# Designing a minibinder against a Fur family regulator

The target is a Fur family transcriptional regulator from Planctomycetia, possibly a single domain of it. The site spans helical residues H40, S41, K54, A55, Y58, R59 and N62, strand residues R72 and F82, and loop residues D53 and D77 to W80.

Target sequence: MNDVNPAVIKDLLRQSGLRATPARIATLSLMSHSSKPLSHSEVAVELQSLGVDKATVYRNLNDLVSVNLLRRAELGDHVWRFEFVHTGGQECSPHPHFVCIDCGTVSCIHENYVQDARLILDNDIGTVTEVLFRGHCNNC

Starting binder, 68 residues: LYHNMSKLERREKKRVFRYYARLGASEEEIRQALILLDPEIAKYSEKQFDEFFEELIRDVMDDLYGNQ

All structures and binding effects here are computed, and only experiments could confirm them. Each variant is compared with the baseline, the best design so far. Substitutions are always in the binder.

## Variant 1

The binder's loop residue N67 grazes target H78. What follows from N to Q at position 67?

Prediction: The variant ranks about the same, so the baseline stays. Q67 finds no lasting partner, suggesting that the original contact matters little.

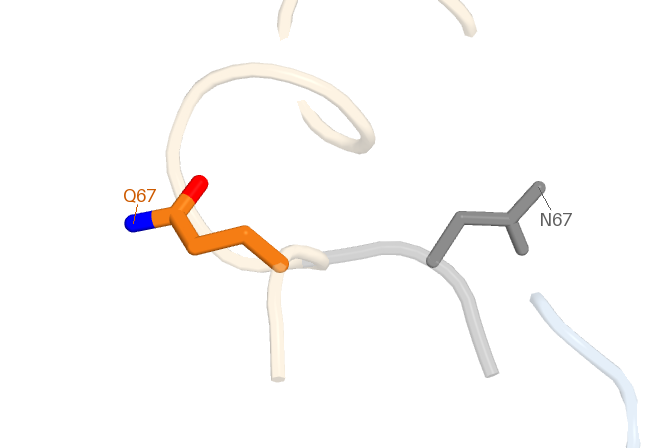
N to Q at position 67, with no target residue near enough to draw; close-ups show old side chains gray, new ones orange and target residues blue. Each close-up shows one of several predicted models, with close polar atoms joined by dashes; a bond that most other predictions lack is treated as absent in the text.

## Variant 2

In binder helix 4, E54 hydrogen-bonds to target H40 and the S41 backbone, and rests against S41. How does E to Y at position 54 fare?

Prediction: It ranks worse and is dropped. No reliable binding arrangement emerges. A bulky ring probably cannot reproduce the carboxylate's hydrogen bonds.

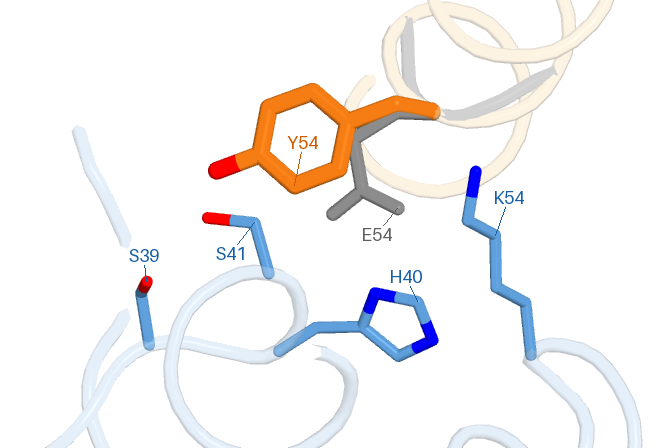
E to Y at position 54, overlaid on the baseline pose, with target S39, H40, S41 and K54.

## Variant 3

The binder's loop residue H3 has no stable target contact, while A21 in helix 1 lies against target Y58 and hydrogen-bonds through its backbone to R59. What happens with H to Y at position 3 plus A to V at position 21?

Prediction: The pair ranks far better and enters the baseline. V21 keeps alanine's contacts and also packs against R59, binder E27 gains a salt bridge to target K54, and Y3 makes no steady contact. Valine plausibly fills space beside Y58 and R59, but neither substitution is tested alone.

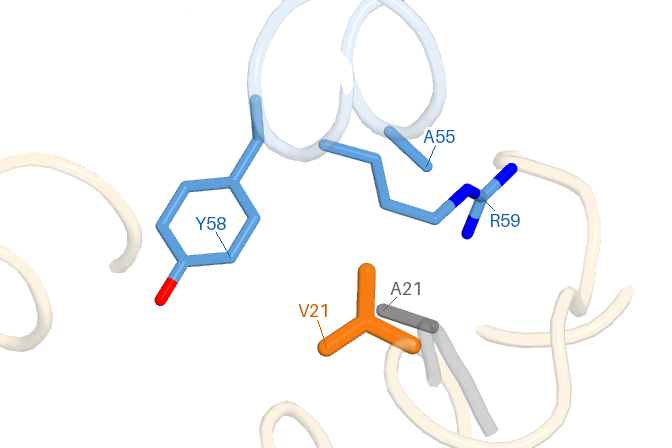
A to V at position 21, with target A55, Y58 and R59.

## Variant 4

Binder F17 in helix 1 packs against target Y58, and D50 in helix 4 packs and forms a salt bridge with target K54. What about F to Y at position 17 with D to M at position 50?

Prediction: The combination ranks far worse and is discarded, with its placement on the target uncertain. Methionine cannot form the salt bridge and tyrosine adds a polar hydroxyl, so either could contribute.

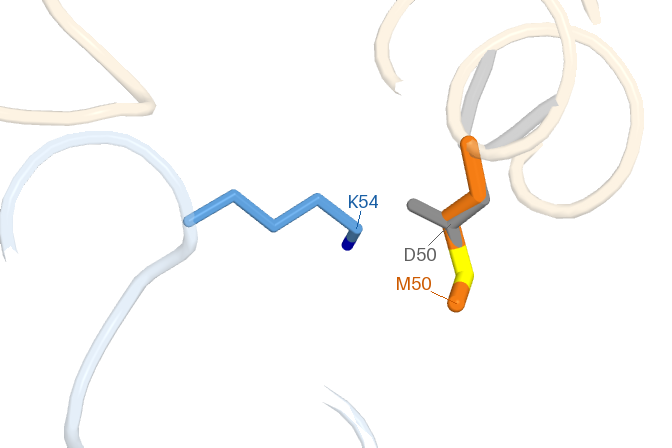
D to M at position 50, overlaid on the baseline pose, with target K54.

## Variant 5

The backbone of the binder's loop residue A25 hydrogen-bonds to target R59. What does A to E at position 25 do?

Prediction: This is predicted to be very damaging and is not kept. The backbone bond survives, but binder E27 loses its salt bridge to target K54. A long, charged side chain may disturb the loop leading to E27.

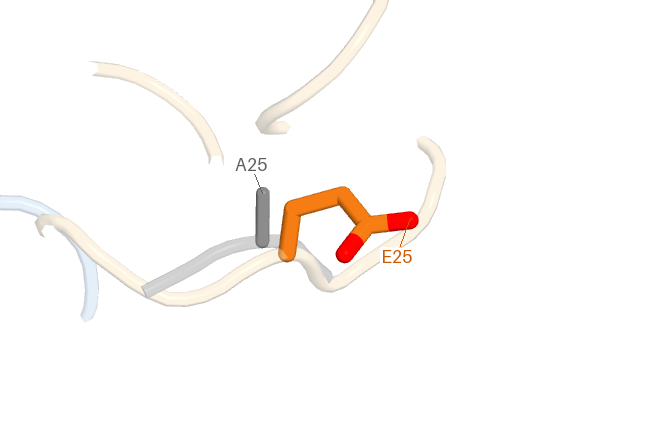
A to E at position 25, with no target residue near enough to draw.

## Variant 6

In binder helix 4, D62 brushes target H78 and W80, while Y65 hydrogen-bonds to target N62 and packs against R72, W80 and F82. How do D to A at position 62 and Y to D at position 65 fare together?

Prediction: They rank far worse, leaving the baseline unchanged. A62 only skims W80, and D65 keeps just the W80 packing, although the backbone of binder M61 gains a hydrogen bond to W80. Losing tyrosine's broad ring is the likelier cause, but it is not isolated.

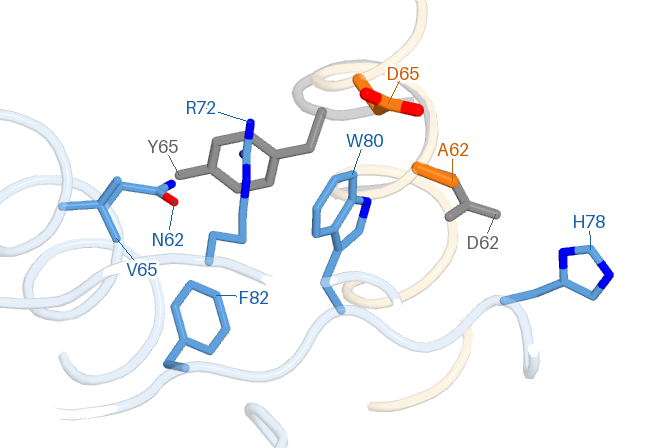
Y to D at position 65 and D to A at position 62, with target N62, V65, R72, H78, W80 and F82.

## Variant 7

Binder A25 meets target R59 through a backbone hydrogen bond. What is the effect of A to G at position 25?

Prediction: Glycine ranks worse, so alanine stays. The bond persists and binder D62 gains one to target W80, so contacts do not explain the decline. Alanine may suit this loop by being compact without glycine's flexibility.

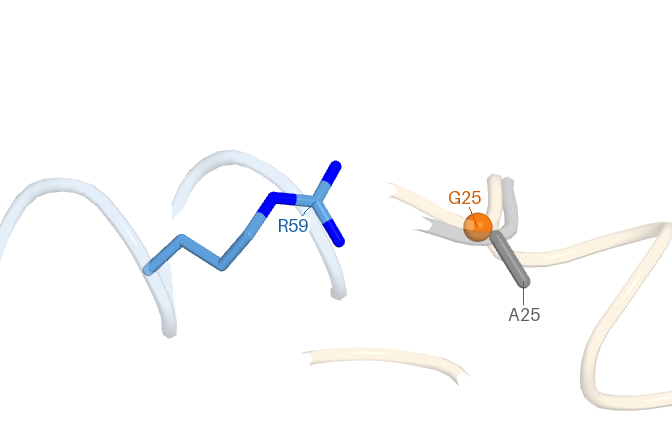
A to G at position 25, with target R59.

## Variant 8

Binder I57 in helix 4 sits against target H40 and Y58. How does I to E at position 57 compare?

Prediction: The variant ranks far worse and is set aside. It has no convincing docked position, probably because burying a charge against these rings is costly.

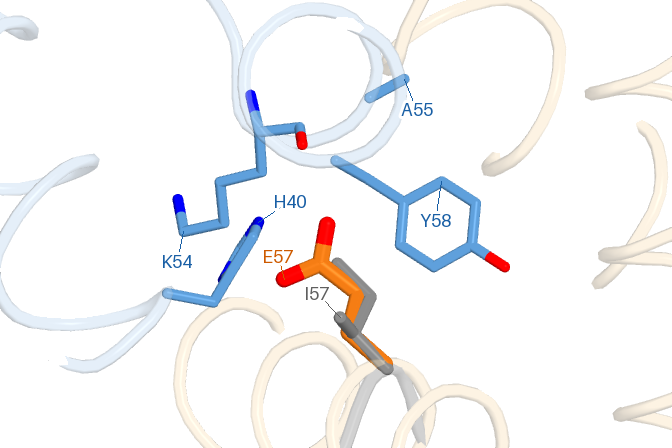
I to E at position 57, overlaid on the baseline pose, with target H40, K54, A55 and Y58.

## Variant 9

The binder's loop residue G24 makes slight contact with target R59. What comes of G to P at position 24?

Prediction: Proline is predicted to be advantageous and joins the baseline. It packs against R59, and binder Y65 gains packing on target N62. The ring probably stiffens the loop while giving arginine a surface to lie on.

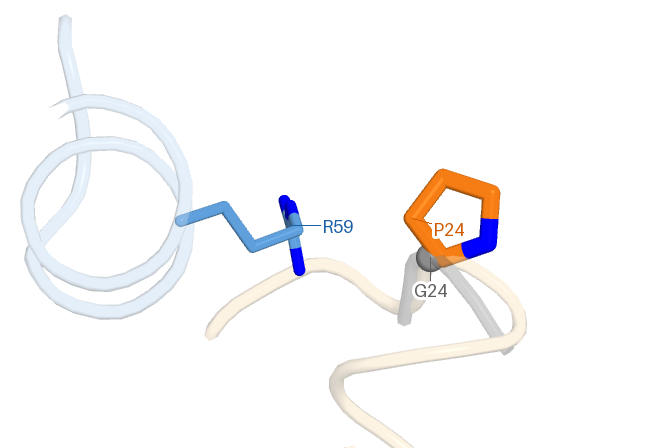
G to P at position 24, with target R59.

## Variant 10

Binder L64 in helix 4 lightly touches target Y58 and N62. What does L to D at position 64 bring?

Prediction: This variant ranks better and becomes the baseline. D64 only grazes Y58, and binder Y65 loses its packing on target N62, so contacts do not account for the gain. This may be an exposed edge where a polar residue is more comfortable.

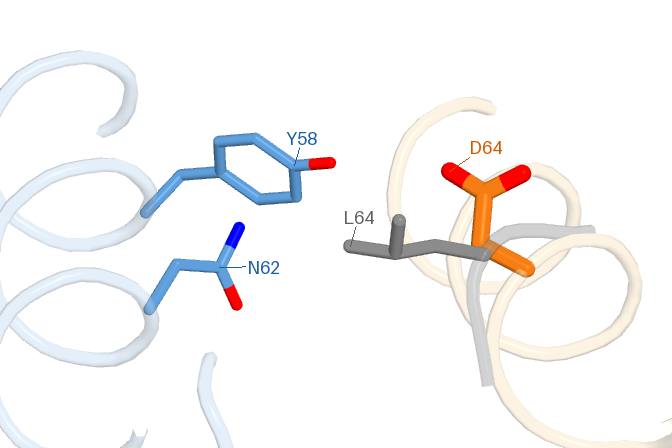
L to D at position 64, with target Y58 and N62.

## Variant 11

Binder F17 packs against target Y58, and binder D62 skims target H78 and W80. What results from F to M at position 17 with D to N at position 62?

Prediction: Together they are predicted to be very damaging, and neither is kept. N62 in the binder hydrogen-bonds to the H78 backbone, but M17 scarcely reaches Y58 and binder V60 stops packing there. Reduced coverage of Y58 is a plausible cause, though the substitutions are confounded here.

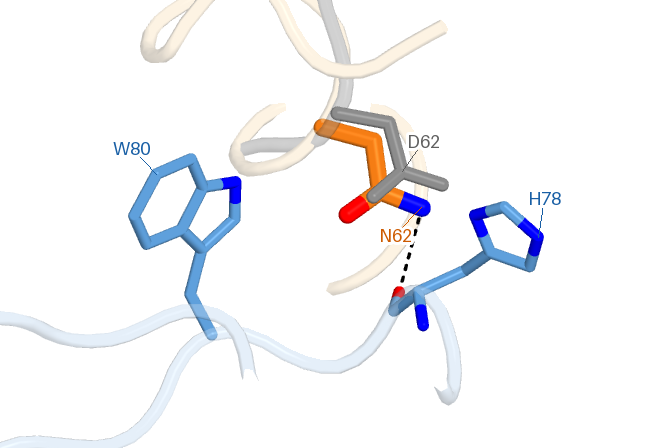
D to N at position 62, with target H78 and W80.

## Variant 12

Binder D64 has only a glancing contact with target Y58. How does D to I at position 64 fare?

Prediction: Isoleucine ranks far worse, so aspartate remains. I64 also just grazes Y58, and contacts offer no clear explanation. As with leucine, a hydrophobic side chain may be left exposed here.

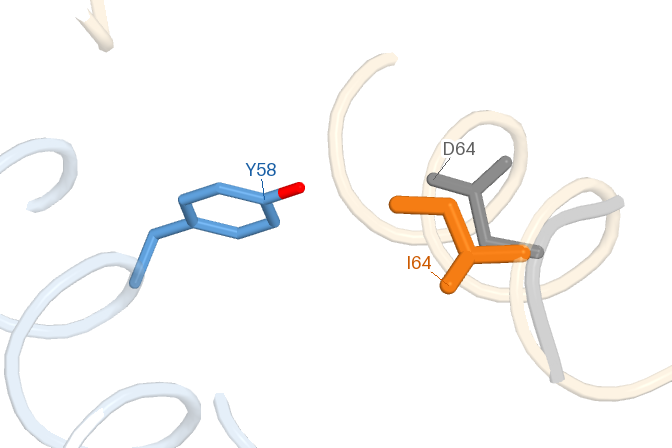
D to I at position 64, with target Y58.

## Variant 13

Binder V21 packs against target Y58 and R59, with a backbone hydrogen bond to R59. What happens with V to F at position 21?

Prediction: It ranks far worse and is not adopted. F21 keeps those contacts and reaches target A55, but binder V60 loses its packing on Y58 and binder M61 loses target F82. The large ring may push helix 4 out of place.

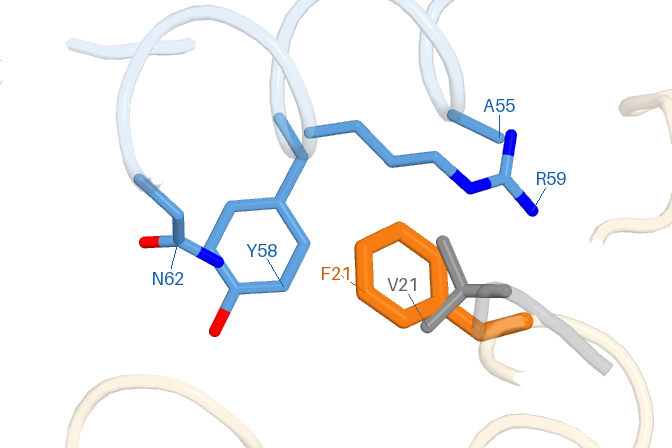
V to F at position 21, with target A55, Y58, R59 and N62.

## Variant 14

Binder E27 in helix 2 packs and forms backbone-involving hydrogen bonds with target D53 and K54. Its charge pairs with K54 but lies near the similarly charged D53. Binder G66 in helix 4 brushes target W80. What about E to Q at position 27 with G to F at position 66?

Prediction: The pair ranks worse and is dropped. Q27 keeps the hydrogen bonds and removes the repulsion, but gives up the salt bridge and packing with K54, which forms a new bridge to binder E54. F66 packs against target H78, while binder Y65 loses its bond to target N62 and its packing on R72. Either substitution could be responsible.

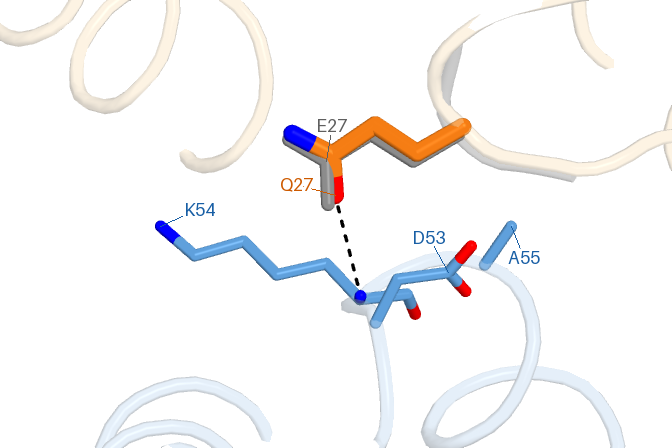
E to Q at position 27, with target D53, K54 and A55.

## Variant 15

Binder F17 rests against target Y58. What does F to Y at position 17 do alone?

Prediction: Tyrosine is predicted to be damaging, so phenylalanine stays. Y17 still packs on Y58 and binder D64 gains a hydrogen bond there, so contacts leave the decline unexplained. Since methionine also appears in a poorer variant, this position may need a wholly nonpolar ring.

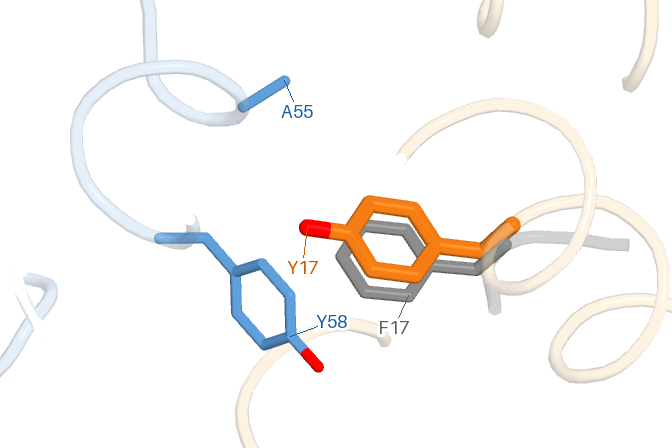
F to Y at position 17, with target A55 and Y58.

## Variant 16

Binder D62 lightly contacts target H78 and W80. What does D to N at position 62 do alone?

Prediction: It is predicted to be tolerated, ranking about level, and the baseline stands. The asparagine hydrogen-bonds to W80 and the H78 backbone without evident benefit. This points to methionine at position 17 as the main problem in variant 11.

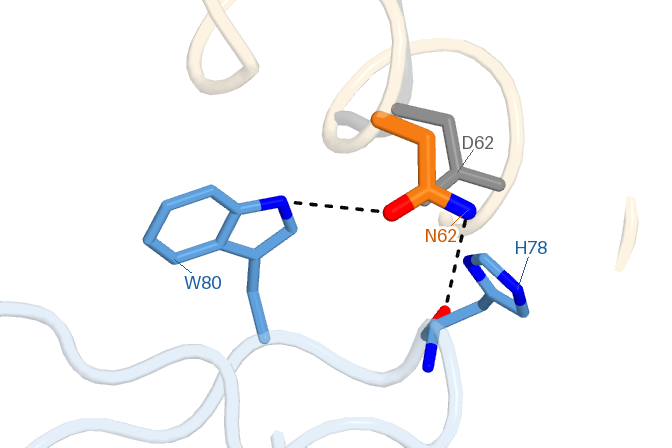
D to N at position 62, with target H78 and W80.

## What this target wants from a binder

The best design is variant 10, which ranks far better than the start and has a confidently modelled interface. It carries H to Y at position 3, A to V at position 21, G to P at position 24 and L to D at position 64.

Final sequence: LYYNMSKLERREKKRVFRYYVRLPASEEEIRQALILLDPEIAKYSEKQFDEFFEELIRDVMDDDYGNQ

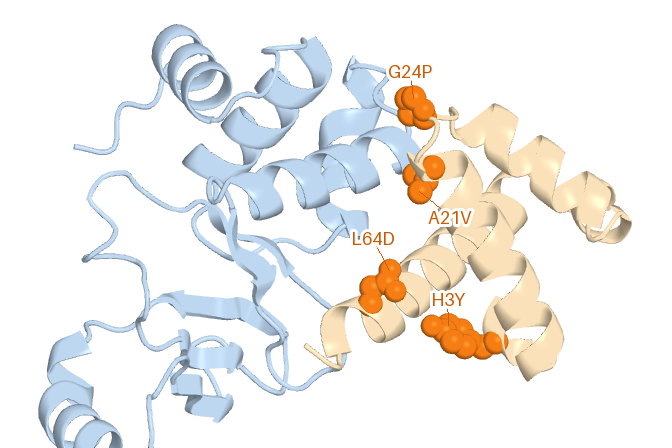
The final complex, with the target pale blue, the binder pale orange and side chains that differ from the start as orange spheres.

The predictions favor nonpolar coverage of target Y58 by binder F17, V21, I57, V60 and M61, with a plain aromatic ring at 17, a modest side chain at 21 and a hydrophobic one at 57. Near target R59, they favor proline at binder position 24 and alanine at 25.

Binder E54 supplies hydrogen bonds to target H40 and S41. Acidic E27 and D50 pair with target K54, and Y65 reaches target N62, R72 and W80. These three look worth retaining, although each is changed only alongside another substitution.

The predictions disfavor charge at binder position 57, large rings at 21 or 54, tyrosine and probably methionine at 17, glutamate or glycine at 25, and leucine or isoleucine in place of aspartate at 64. Conservative changes at 62 and 67 appear neutral, and extra contacts alone do not ensure better predicted binding.